Designing a minibinder against a Maribacter protein

The target is the protein required for attachment to host cells from Maribacter, or possibly one domain of it.

Target sequence: MKKVGIWLDSKNAHVISLTEDQETIHTINSNIEFFNRTGTGGTRSKWGGNQDVTHEKNYLEKENAQFKNYFKHIAETILDSDELLLFGPADINEKLKKVLAQHYKSLFGKLKAVKKADSMTLNQIKAYVKDFFRQE

Starting binder sequence: SPPDLEGLSVAELEELLDYYDDFAYVVKIKMDDEAREAAANAGAEDEEDEGETEAERLERIRARIDAMRARIRRYLRRRRQ

Every structure and every change in binding described here is predicted, not measured.

Is the binder's Arg60 to Met variant predicted to improve on the starting design? No, they are roughly equal. Arg60, in the binder's second helix, forms salt bridges with target Asp52 and Glu56, while the uncharged methionine finds no lasting partner. Those bridges seem to contribute little, and the starting design remains the current lead.

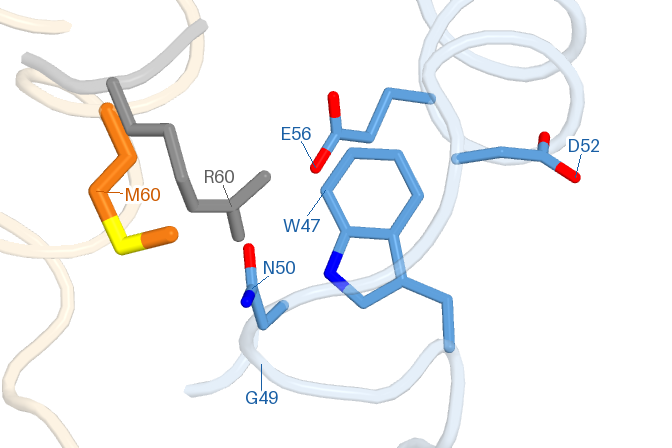
Arg60 to Met near target Asp52 and Glu56, with the old side chain in gray, the new one in orange and target residues in blue. Dashes in these pictures mark polar contacts in a single prediction; the text goes by what most predictions agree on, which may be fewer bonds.

Do Tyr25 to Val, Arg57 to Lys and Arg64 to Thr together strengthen predicted binding? No, it gets much weaker. Tyr25, in the first helix, lies against target Phe67, Asp91, Ile92 and Lys95. In the second helix, Arg57 touches target Trp47, and Arg64 touches Val53 and pairs with Glu56. All three replacements are smaller, but the variant cannot be placed reliably on the target, and no single mutation can be blamed.

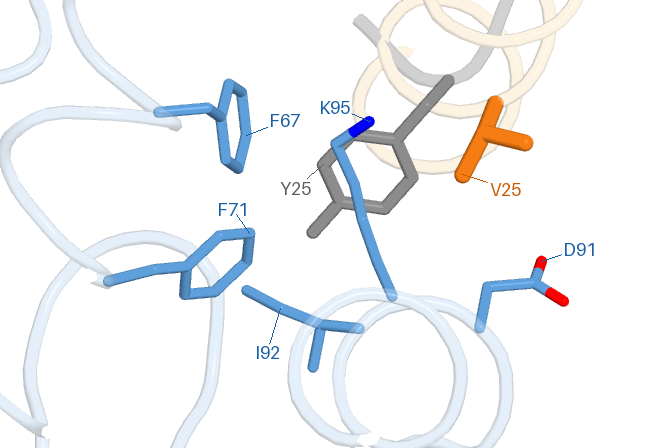
Tyr25 to Val, with target Phe67, Asp91, Ile92 and Lys95.

What effect does Tyr25 to Leu have on predicted affinity? Affinity increases. Leucine gives up the ring's contacts with target Phe67, Asp91 and Ile92 and rests against Glu94 and Lys95. Binder Ile29 now reaches target Ile92, and binder Asp22 gains a salt bridge with target Lys98. Removing the bulky ring may let these neighbors settle closer. This variant becomes the current lead.

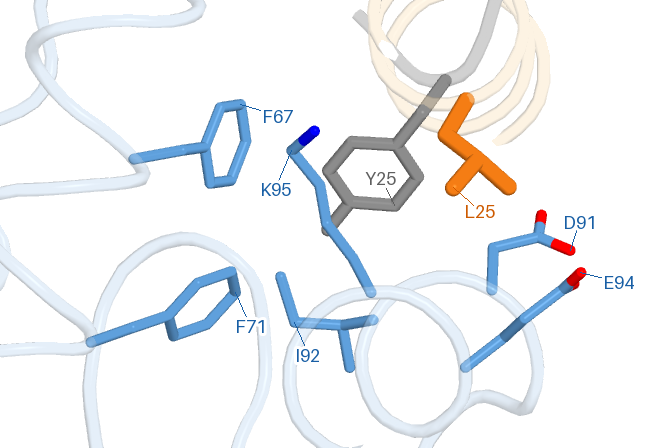
Tyr25 to Leu, with target Phe67, Ile92, Glu94 and Lys95.

What does Tyr19 to Lys do to the modelled interaction? It loosens it greatly. Tyr19, in the first helix, lies against target Lys57 and Glu61 and hydrogen bonds to the latter. Lysine makes a salt bridge with Glu61 but brings a positive charge close to Lys57, and the binder shifts. A neutral ring probably suits this pair of opposite charges better.

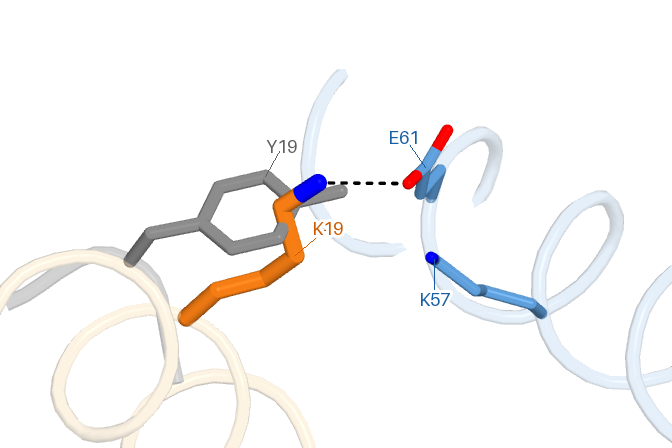
Tyr19 to Lys, with target Lys57 and Glu61.

Is the Val26 to Leu variant worth synthesizing for tighter binding? No, it is predicted to bind far worse. Val26, in the first helix, sits against target Leu60, Asn64 and Phe67. Leucine keeps these contacts and adds Glu63, but binder Tyr19 and Phe23 both lose touch with target Lys57. The larger side chain may pry the helix out of position.

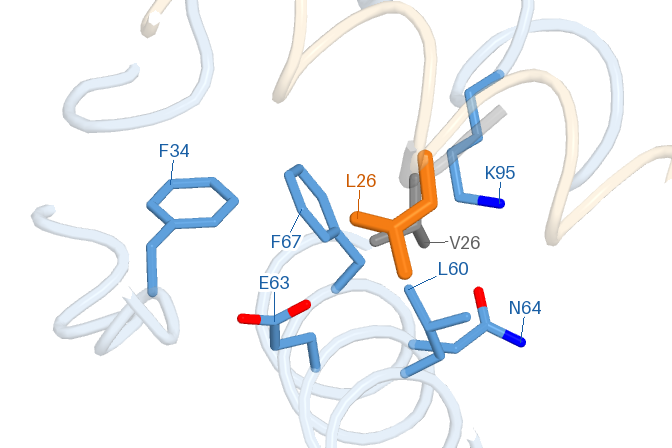
Val26 to Leu, with target Leu60, Glu63, Asn64 and Phe67.

Is the variant with Phe23 to Tyr and Arg57 to His predicted to beat the current lead? No, it is a large step backward. Phe23, in the first helix, covers target Lys57, Leu60 and Glu61, while binder Arg57 hydrogen bonds to the backbone of target Phe35. The added hydroxyl may fit poorly, or histidine may be too short, but no dependable arrangement emerges to show which matters.

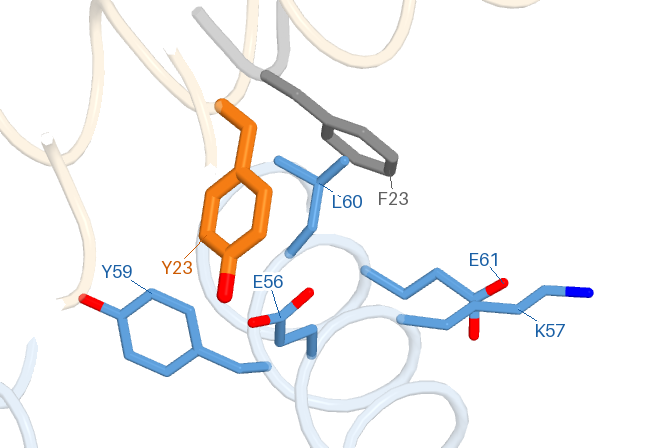
Phe23 to Tyr, with target Lys57, Leu60 and Glu61.

Do Phe23 to Leu and Glu45 to Asp strengthen predicted binding? Yes, they do. Leu23 keeps the contacts with target Leu60 and Glu61 and lets go of Lys57. Binder Asp22 gains a backbone hydrogen bond with target Lys95, and binder Arg57 takes over from Arg64 in pairing with target Glu56. Position 45 is in a loop and has no stable target contact in either form, so leucine is the likelier cause, though it is not tested alone. Both mutations enter the current lead.

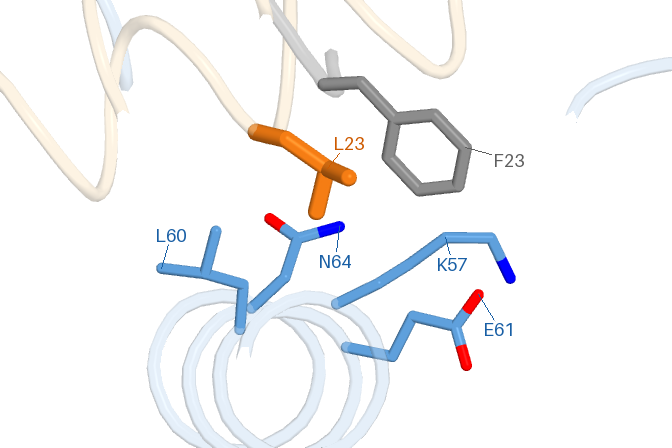
Phe23 to Leu, with target Lys57, Leu60 and Glu61.

How do Asp21 to Gly, Val26 to Ile and Ile61 to Val affect predicted affinity? Affinity decreases. Binder Asp21 only grazes target Lys98, and glycine loses even that. Ile26 adds target Glu63 to valine's contacts, and binder position 61, in the second helix, stays against target Glu56. Binder Asp22 loses its salt bridge with target Lys68 and its backbone hydrogen bond with Lys95. Crowding at 26 could be responsible, as could glycine's tendency to destabilize helices.

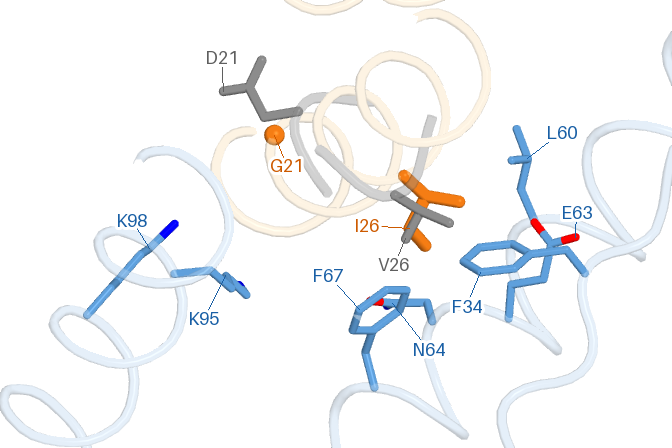
Val26 to Ile and Asp21 to Gly, with target Leu60, Glu63, Asn64, Phe67 and Lys98.

What do Asn41 to Asp and Gly43 to Glu do to the modelled interaction? Nothing notable; it holds. These positions, in the first helix and the following loop, make no lasting contact with the target before or after. The added negative charges appear too remote to matter, and neither is kept.

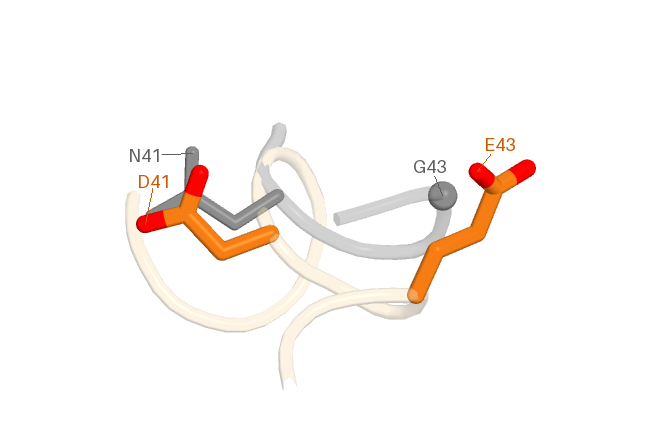
Asn41 to Asp and Gly43 to Glu, with the old binder laid onto the new pose and no target residue close enough to draw.

Would the Asp33 to Leu variant be worth making for a tighter hold? No, it is expected to bind worse. Asp33, in the first helix, hydrogen bonds to target Ser10. Leucine cannot do that and leans on target Phe34 instead. The binder shifts, and its Asp22 loses links to target Lys68, Lys95 and Lys98. The new hydrophobic contact seems to come at the expense of polar ones farther along the helix.

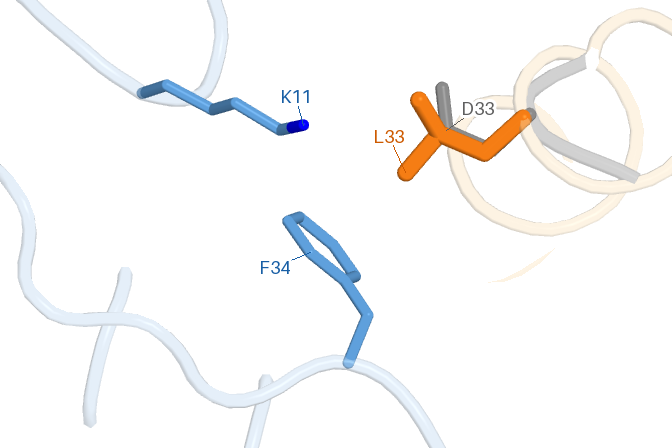
Asp33 to Leu, with target Lys11 and Phe34 and the old binder laid onto the new pose.

Is the variant with Ala24 to Leu, Ala40 to Met and Thr53 to Ser predicted to improve on the current lead? Yes, it is an improvement. Positions 24 and 40 are in the first helix and 53 is in a loop, and none touches the target consistently before or after. Binder Asp22 even loses its salt bridge with target Lys68, so the contacts do not explain the gain. All three mutations are carried forward.

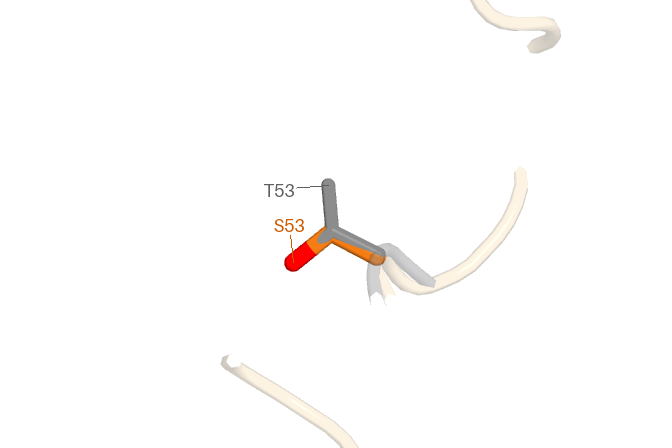
Thr53 to Ser, with the old binder laid onto the new pose and no target residue close enough to draw.

Do Leu23 to Arg, Lys28 to Leu and Ile29 to Glu strengthen predicted binding? No, it weakens sharply. In the current lead, Leu23 touches target Leu60 and Glu61, Lys28 touches Asp91, and Ile29 sits against Phe67, Asp91 and Ile92. The variant has no trustworthy placement on the target. It plausibly suffers from putting charges at two hydrophobic contacts and removing a positive charge beside target Asp91, but these effects cannot be separated.

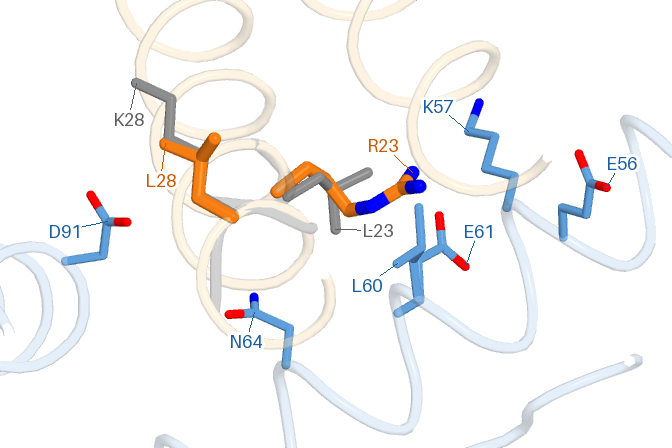
Leu23 to Arg and Lys28 to Leu, with target Leu60, Glu61 and Asp91 and the variant laid onto the earlier design's pose.

What effect do Val26 to Asn and Arg57 to Lys have on computed affinity? Affinity falls steeply. Asn26 hydrogen bonds to target Asn64 and Lys95 and still touches Phe67, but leaves Leu60 and Glu63. Binder Arg57 lies against target Arg37 and pairs with Glu56, whereas lysine only brushes Asn36. The binder shifts, and its Asp18 loses hydrogen bonds with target Lys98 and Gln102. Either mutation could be responsible, and the new hydrogen bonds apparently do not compensate.

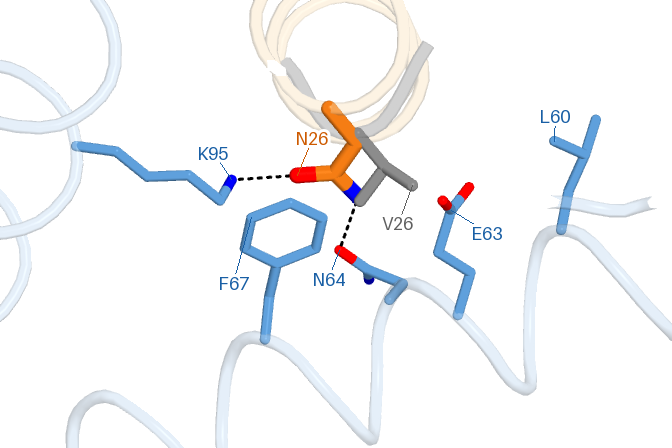
Val26 to Asn, with target Leu60, Asn64, Phe67 and Lys95.

What does Leu25 to Gln do to the predicted interaction? Very little; it holds. Glutamine stays against target Lys95 but leaves Glu94. Binder Asp18 loses its hydrogen bonds with target Lys98 and Gln102, while binder Glu52 gains a backbone hydrogen bond with target Arg37. Among these charged neighbors, a medium-sized side chain seems to serve whether polar or not. The current lead keeps leucine.

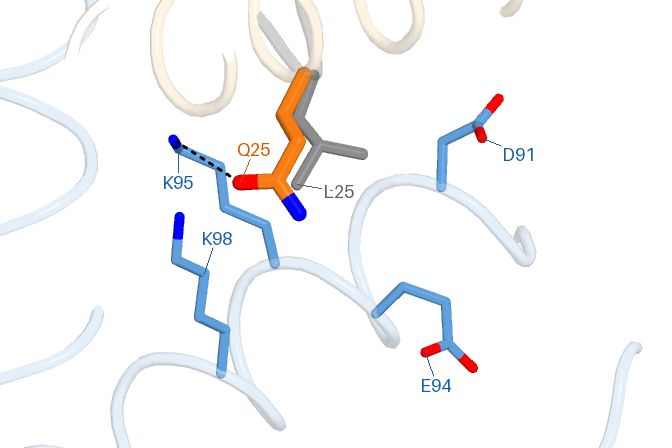
Leu25 to Gln, with target Glu94 and Lys95.

Is the variant with Ile29 to Leu and Ile61 to His worth synthesizing for tighter binding? No, it is predicted to bind much worse. Leu29 keeps target Phe67 but trades Asp91 and Ile92 for Ser10 and Phe34. His61 touches target Glu56 as isoleucine does. Binder Asp18 and Asp22 lose their backbone hydrogen bonds with target Lys98 and Lys95. Isoleucine's shape at 29 may help seat the helix, although histidine could share the blame.

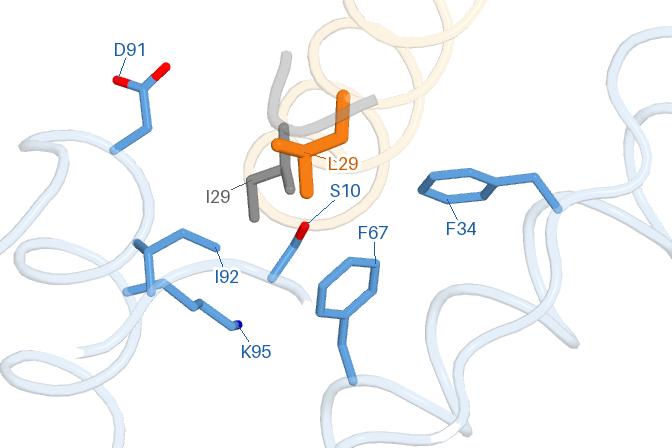
Ile29 to Leu, with target Ser10, Phe34, Phe67, Asp91 and Ile92.

Is the Val27 to Ala variant predicted to outdo the current lead? No, it is a long step backward. Val27, in the first helix, rests on target Leu60, which alanine scarcely reaches. Binder Asp22 also loses its backbone hydrogen bond with target Lys95. Since this mutation comes alone, it is good evidence that valine's small hydrophobic contact matters.

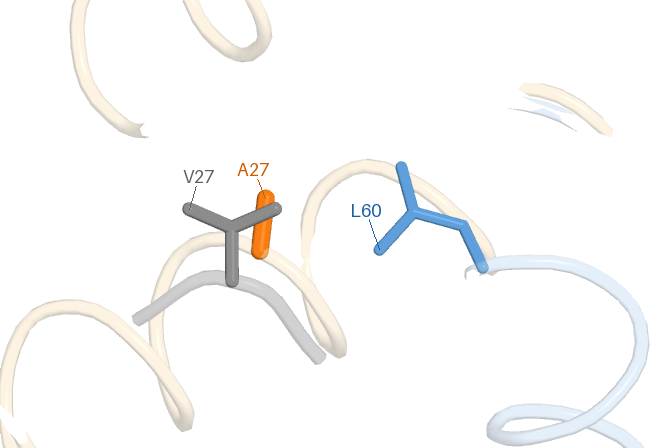
Val27 to Ala, with target Leu60.

Do Val26 to Thr and Arg64 to Phe strengthen predicted binding? No, it gets weaker. Threonine resembles valine in shape but carries a hydroxyl. It keeps target Leu60 and hydrogen bonds to Asn64 and Lys95, but leaves Glu63 and Phe67. Binder Phe64 touches target Val53 as arginine does. The lost hydrophobic contact at 26 is a plausible cause, though the two mutations are not tested separately.

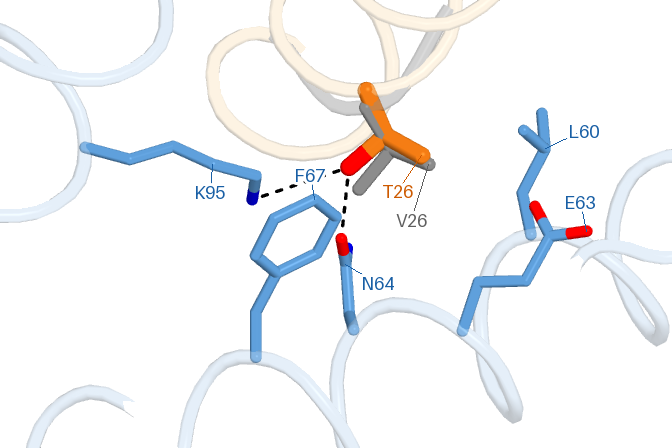
Val26 to Thr, with target Leu60, Asn64, Phe67 and Lys95.

The best design overall carries Phe23 to Leu, Ala24 to Leu, Tyr25 to Leu, Ala40 to Met, Glu45 to Asp and Thr53 to Ser. It is predicted to bind far better than the starting design, and its interface is modelled with confidence.

Final binder sequence: SPPDLEGLSVAELEELLDYYDDLLLVVKIKMDDEAREAAMNAGADDEEDEGESEAERLERIRARIDAMRARIRRYLRRRRQ

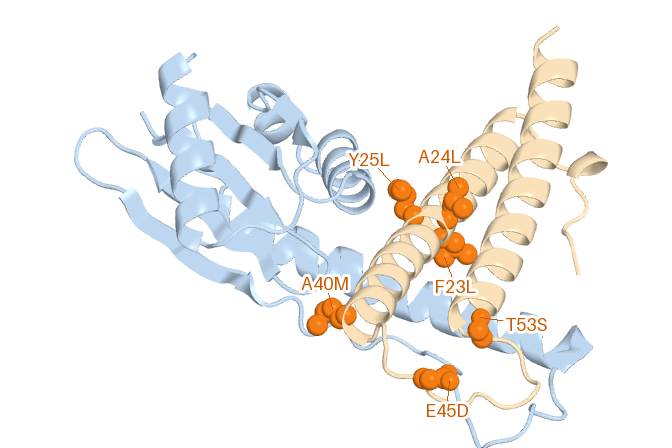
The final complex, with the target in pale blue, the binder in pale orange and side chains that differ from the start as orange spheres.

The predictions favor a first helix that lays compact hydrophobic side chains against target Leu60, Phe67 and Ile92. In the binder, that means leucine at 23, valine at 26 and 27, and isoleucine at 29. Every variant replacing Val26 fares worse, whether the substitute is larger or polar, though only leucine is tested alone. Position 25 prefers leucine to tyrosine and tolerates glutamine.

Around this core, the predictions favor keeping binder Tyr19 against target Lys57 and Glu61, and binder Asp33 by target Ser10. Binder Asp18 and Asp22 pair with target Lys98, and binder Lys30 with target Glu63, though none of these is mutated. In the second helix, Arg60 appears dispensable, while every variant replacing Arg57 does badly, always alongside other mutations. The changes to avoid are extra bulk at 26, trimming at 27, lysine at 19 and probably charges within the hydrophobic core. A new contact is no predicted gain if it unseats the rest of the helix.